A phenylalanine on a loop near the end of the chain is the most distinctive residue of this site, which spans several strands and loops. The target is the FAD-binding FR-type domain of the oxidoreductase NdmD from Pseudomonas putida, and the binder is a nanobody.

Target sequence: PTHYICEVVTRTQETGDINSYWLKPIGYPLPAFSPGMHISITTPEGSIRQYSLVNGPDERESFIIGVKKEIQSRGGSRSMHEDVKVGTQLKVTLPRNGFPLV

Starting nanobody: EVQLVESGGGLVQPGGSLRLSCAASGFTLSDYLMHWVRQAPGKGLEWIGRIFSRRLINYAPSLKSLVTISRDNSKNTLYLQMNSLRAEDTATYYCVRIRFGYSFLGDGHWGQGTTVTVSS

Computed backbone of the complex, before any changes:
Amino acid sequence: PTHYICEVVTRTQETGDINSYWLKPIGYPLPAFSPGMHISITTPEGSIRQYSLVNGPDERESFIIGVKKEIQSRGGSRSMHEDVKVGTQLKVTLPRNGFPLV
Amino acid sequence: EVQLVESGGGLVQPGGSLRLSCAASGFTLSDYLMHWVRQAPGKGLEWIGRIFSRRLINYAPSLKSLVTISRDNSKNTLYLQMNSLRAEDTATYYCVRIRFGYSFLGDGHWGQGTTVTVSS
Repeated sequence: PTHYICEVVTRTQETGDINSYWLKPIGYPLPAFSPGMHISITTPEGSIRQYSLVNGPDERESFIIGVKKEIQSRGGSRSMHEDVKVGTQLKVTLPRNGFPLV
Repeated sequence: EVQLVESGGGLVQPGGSLRLSCAASGFTLSDYLMHWVRQAPGKGLEWIGRIFSRRLINYAPSLKSLVTISRDNSKNTLYLQMNSLRAEDTATYYCVRIRFGYSFLGDGHWGQGTTVTVSS
């Protein structure tokens, strides 16, 4: 599938304005992906944002992303911080093009 | 203005070690996703690894046992420790900053690079 509904299974505060999120696809195994790949998330605010996957080689059960809360405007990344908690479901789409790395 | 300045490259013998530095200015290093990549002469870009936080540091599988990425927030500096260097590690090494919400390395800020030559 090109679209996933993912459940947030872990949220961790990395700094005062950066959270990490583990997103588990519901009903599907994690697809294959490469370094430098990103995912697109429809945020609670409604905009679509792209986040780099920060998974290690052995971290294959969830998509892992980092999200910085932007201080000066209300936007997609801010709504991730304010409205997304463990158990929240998000629409996730894999992009077709990234900057490929080896 | 945002700047990334790599240093620490040079000539090293096979089996040797080097630590590369990436001094950041104009932003706080820990607020961004940072990568190391390299480019051997006449070759494409090769991803080495990335650091998101002290707990989320990832490496290319082929380099995992040979490299370590770290950062020193008090100096706003990213490091790449490389061990057991071989001729195939000869390359220009870059640090790259990616903004959260923008995920492509092509959209990132790149330093000018530092060159490592491994030669017997």

All structures and outcomes here are computed rather than measured, with each effect judged by comparing the scores of predicted interfaces. Numbering runs sequentially along each chain and follows no antibody scheme.

The starting design, which the model cannot place reliably on the target, is the current lead. The first candidate carries S103G in CDR3, at a serine with no assignable contacts. The predicted effect is negative. The complex remains uncertain, so no contact explains the loss.

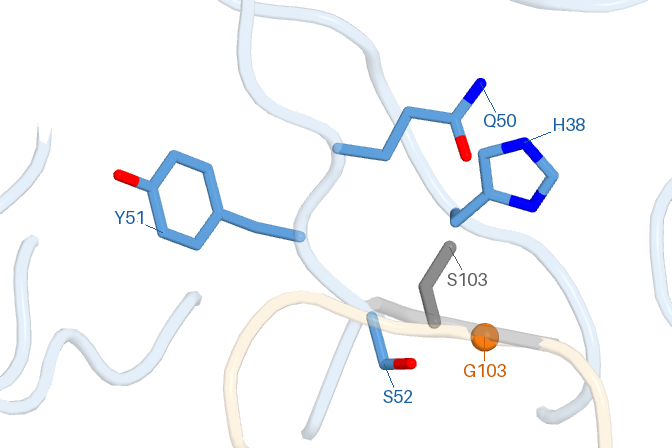
S103G near target H38, Q50 and S52, with the old side chain gray, the new one orange and target residues blue. These views use one predicted model apiece and draw its polar contacts as dashes; the discussion ignores those that don't recur across predictions.

F52H+G101V+S103Q changes an aromatic residue in CDR2 and enlarges two small ones in CDR3, all without defined partners. This candidate scores below the current lead. Its placement is unresolved, and no single mutation can be blamed.

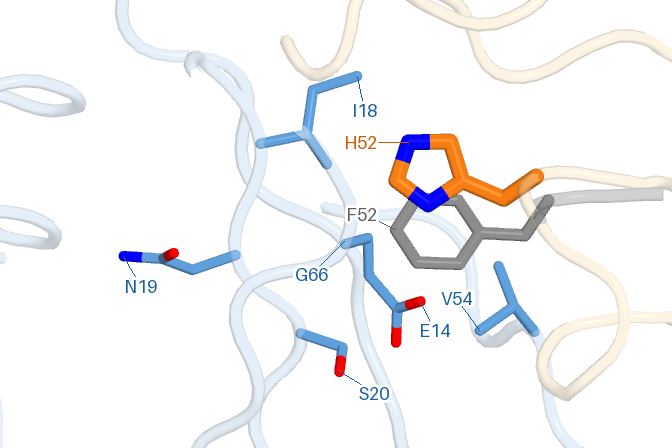
F52H among target E14, I18, S20 and V54.

N58A removes a CDR2 amide whose contacts are unknown. The score is essentially unchanged, and the mutation is set aside. The alanine only grazes target V54, N55 and G56.

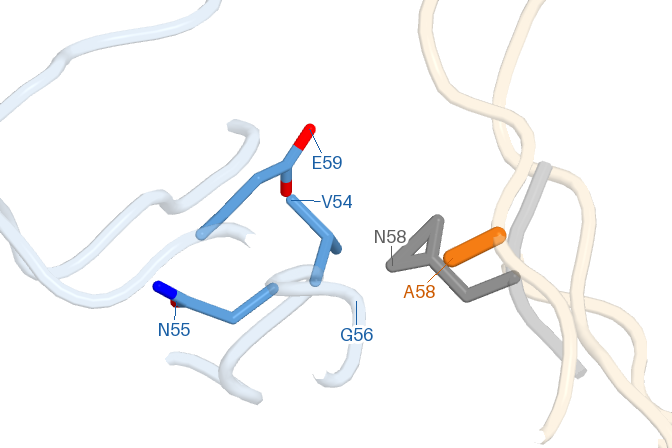
N58A beside target V54, N55, G56 and E59.

Y102M exchanges an unplaced CDR3 tyrosine for flexible methionine. The predicted effect is neutral, and the nanobody still has no dependable orientation.

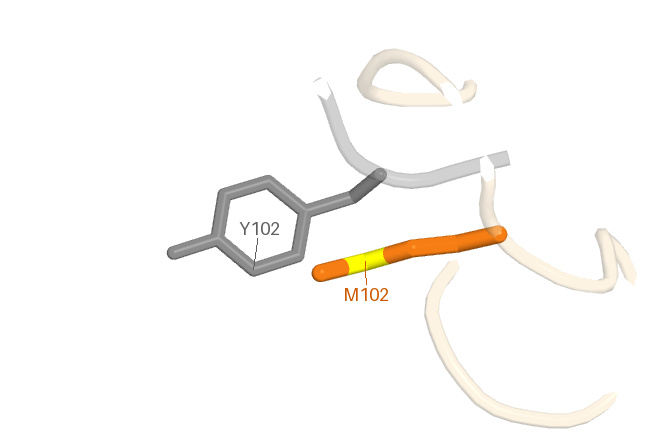
Y102M, with the old binder superimposed on the new pose and no target residue near enough to draw.

R50F turns a charged CDR2 residue, also without known partners, into an aromatic one. The candidate scores about level with the current lead. Added hydrophobic surface here does not settle the complex.

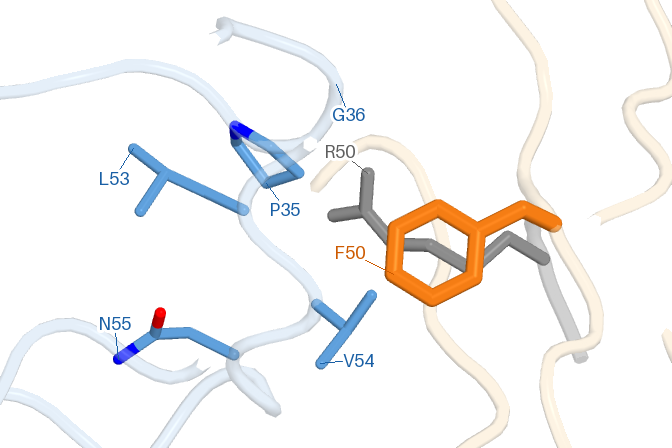
R50F near target P35, G36, V54 and N55.

L33F enlarges a CDR1 leucine whose surroundings are undefined. The result is inferior by the score, with no trustworthy geometry to say why. The starting design remains the current lead.

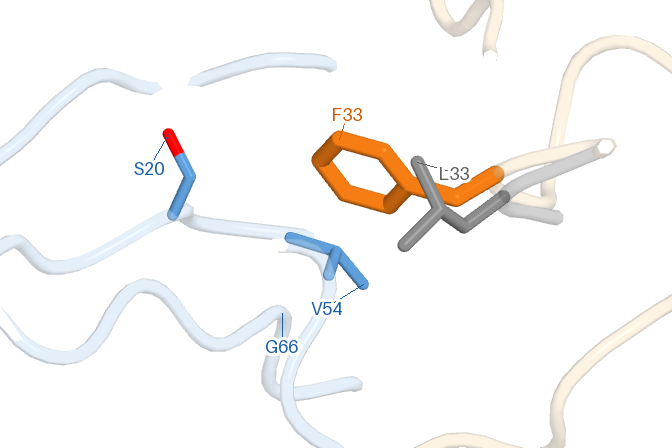
L33F near target S20, V54 and G66, with the old binder overlaid on the new pose.

I98Q+F100L+F104S replaces three hydrophobic CDR3 residues, none with established contacts. By the model, this candidate is far more likely to bind, and it becomes the current lead. Binder Q98 hydrogen-bonds to the backbone of target G36, a residue that binder S104 only brushes. Binder L100 rests against target I18 and G66 and forms a main-chain hydrogen bond with target S52. Glutamine offers a polar group that isoleucine lacks, and removing two rings may let the loop approach more closely, although the individual contributions cannot be separated.

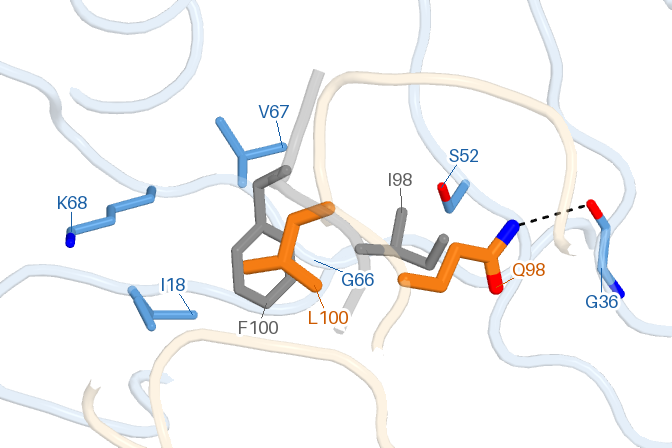
F100L and I98Q with target I18, G36, S52 and G66.

S53K+L100Y+Y102L alters a CDR2 serine hydrogen-bonded to target E14, the leucine lying against target I18 and G66, and a tyrosine skimming target H38 and Q50. The predicted effect is strongly negative, and the model no longer places the nanobody reliably. Tyrosine may be too bulky at binder position 100, consistent with the earlier phenylalanine there, but either accompanying mutation could also be responsible.

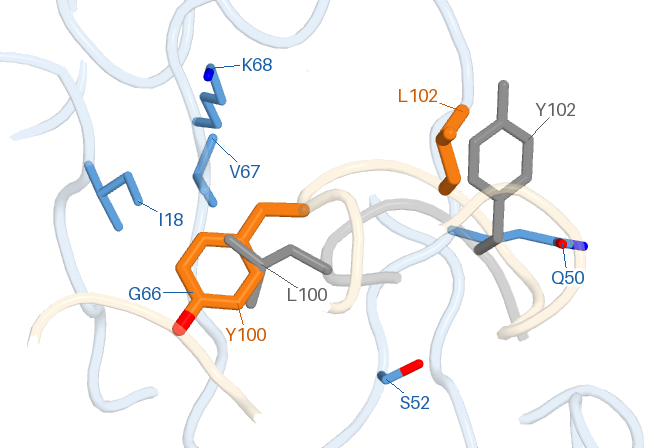
L100Y and Y102L with target I18, Q50, S52 and G66.

R99T shortens a CDR3 residue whose backbone hydrogen-bonds to target S52. The candidate scores below the current lead. Threonine keeps that bond, while binder R55 gains packing against target T12 and hydrogen bonds to target T12 and S20. These contacts do not explain the decline.

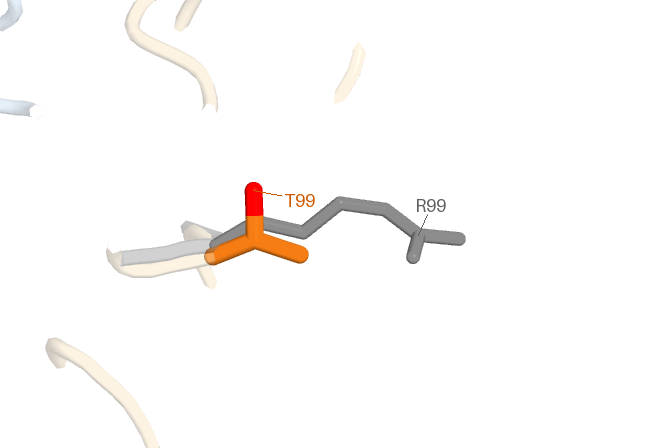
R99T, with no target residue close enough to appear.

R50H acts on the CDR2 arginine, which now lies against target V54 and hydrogen-bonds to the backbone of target V54 and N55. This candidate is far superior by the score and becomes the current lead. Histidine retains both interactions with V54 and gives up the bond to N55. Binder N58 trades its bond to target E59 for one to the V54 backbone, binder L56 meets target I64, and the backbone of binder S103 bonds to target H38. A compact polar ring plausibly lets neighboring residues seat better. The earlier phenylalanine, tested without a settled interface, offers no clean comparison.

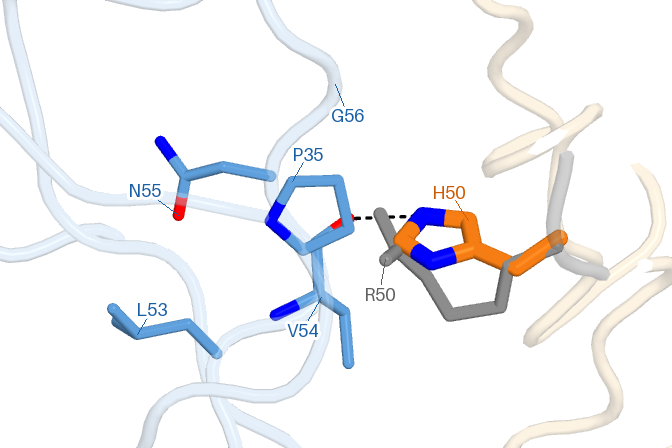
R50H beside target P35, V54, N55 and G56.

D31Y+H50V+L105V involves all three binding loops. Binder D31 forms a salt bridge with target K68 and touches target I18, though it lies near the like-charged target D17. Binder H50 holds target V54, while binder L105 pairs with the backbone of target G36 and contacts target F99 and L101. The model finds the candidate much less likely to bind, and its placement becomes uncertain. Losing the salt bridge, the histidine's hydrogen bond or the leucine's reach could each contribute.

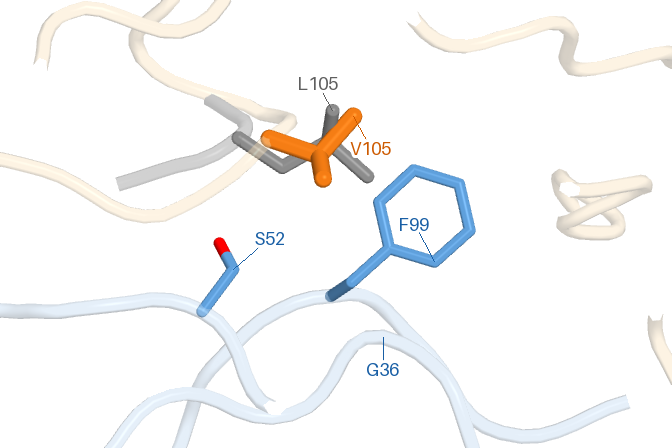
L105V near target G36, S52 and F99, with the old binder superimposed on the new pose.

G106P puts proline in place of a CDR3 glycine in marginal contact with target F99. The predicted effect is slightly positive, and the mutation joins the current lead. Proline sits against target G98. Binder H35 and V37 gain packing with target L101, as does binder D31 with target K68. In exchange, binder L45 loses contact with target F99 and its backbone bond to target V102, and binder E46 leaves V102. Proline may usefully stiffen the loop, with these trades limiting the benefit.

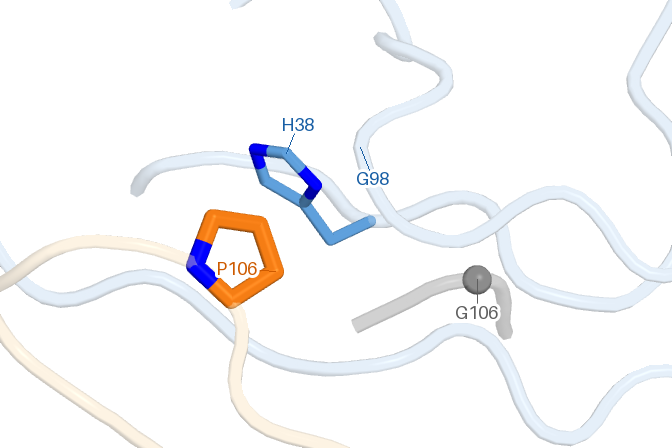
G106P near target H38 and G98, with the old binder overlaid on the new pose.

R55H replaces the CDR2 arginine that forms a salt bridge with target E14. The score hardly moves, and the current lead stands. Histidine finds no lasting partner, while binder S103 bonds to target R74 and binder R99 approaches the like-charged target R49. The salt bridge may be dispensable, or its loss may be offset elsewhere.

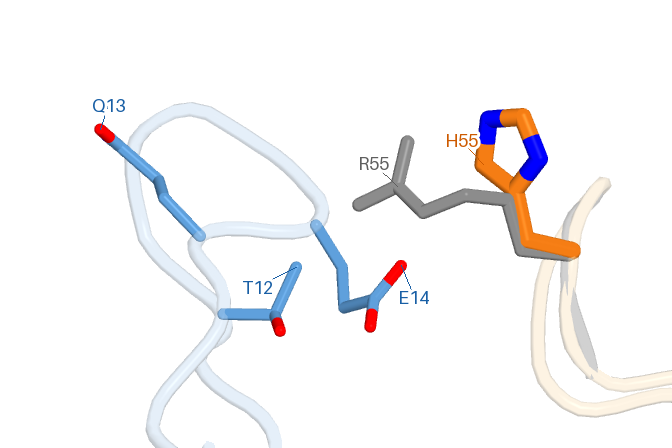
R55H beside target T12, Q13 and E14.

H50R+Y102I+S103G restores arginine beside target V54 and changes two CDR3 residues. Binder Y102 lies against target H38 and Q50, hydrogen-bonding to the former and pairing backbones with the latter, while binder S103 lightly touches target I48, R49 and Q50. The candidate is inferior by the score. Isoleucine preserves the packing and backbone pairing but loses the bond to H38, and glycine makes no steady contact. Arginine regains its bond to target N55, binder N58 switches back to target E59, and binder Q98 loses its bond to target G36. Given the isolated R50H result, the reversal probably explains part of the decline.

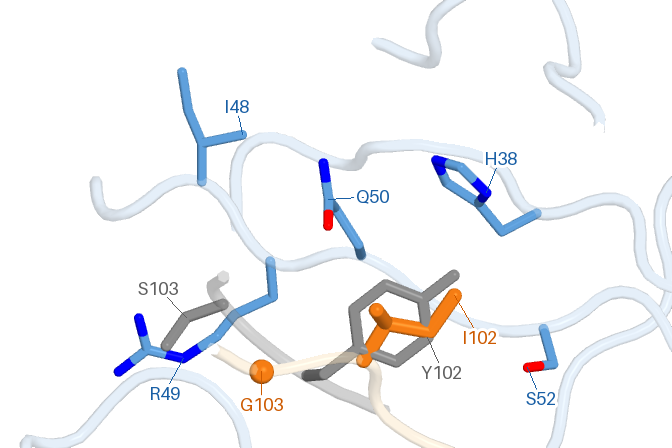
Y102I and S103G with target H38, I48, R49 and Q50.

F52N+Q98W+R99H changes central binder residues. F52 covers target E14, I18, S20, V54 and G66. Binder Q98 hydrogen-bonds to target G36 and S52 and touches target F99, while the backbone of binder R99 also bonds to S52. The candidate scores far below the current lead and has no reliable placement. Removing broad aromatic packing and crowding a polar position with tryptophan are plausible causes, though neither is tested alone.

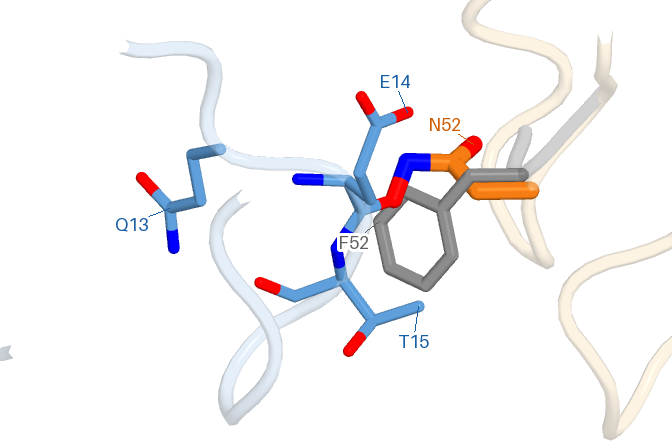
F52N near target Q13, E14 and T15, with the old binder superimposed on the new pose.

The best design overall carries R50H+I98Q+F100L+F104S+G106P. It scores far above the start, and its interface is predicted with confidence.

Final nanobody: EVQLVESGGGLVQPGGSLRLSCAASGFTLSDYLMHWVRQAPGKGLEWIGHIFSRRLINYAPSLKSLVTISRDNSKNTLYLQMNSLRAEDTATYYCVRQRLGYSSLPDGHWGQGTTVTVSS

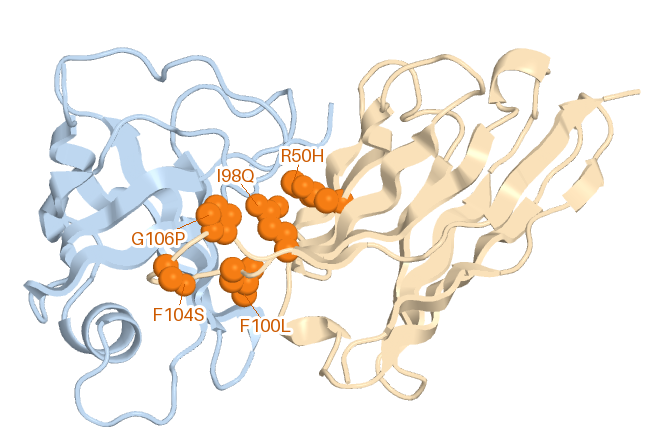
The final complex, with the target pale blue, the binder pale orange and side chains that differ from the start as orange spheres.

For this target, the predictions favor a CDR3 that pairs with the backbone of target Q50 and S52. On the binder, they favor glutamine at 98 to reach target G36, a medium-sized hydrophobic residue at 100 against target I18, and a small polar residue at 104, three choices supported only as a group. The clearest single preference is histidine at binder position 50, against target V54, and proline at 106 adds a little.

The favored design also keeps aromatic F52 and Y102, acidic D31 facing target K68, and framework V37, L45, W47 and W110 around target L101. The predictions argue against threonine at binder position 99 and arginine at 50 and, less certainly because the mutations come in groups, against large rings at 98 or 100 and the loss of phenylalanine at 52.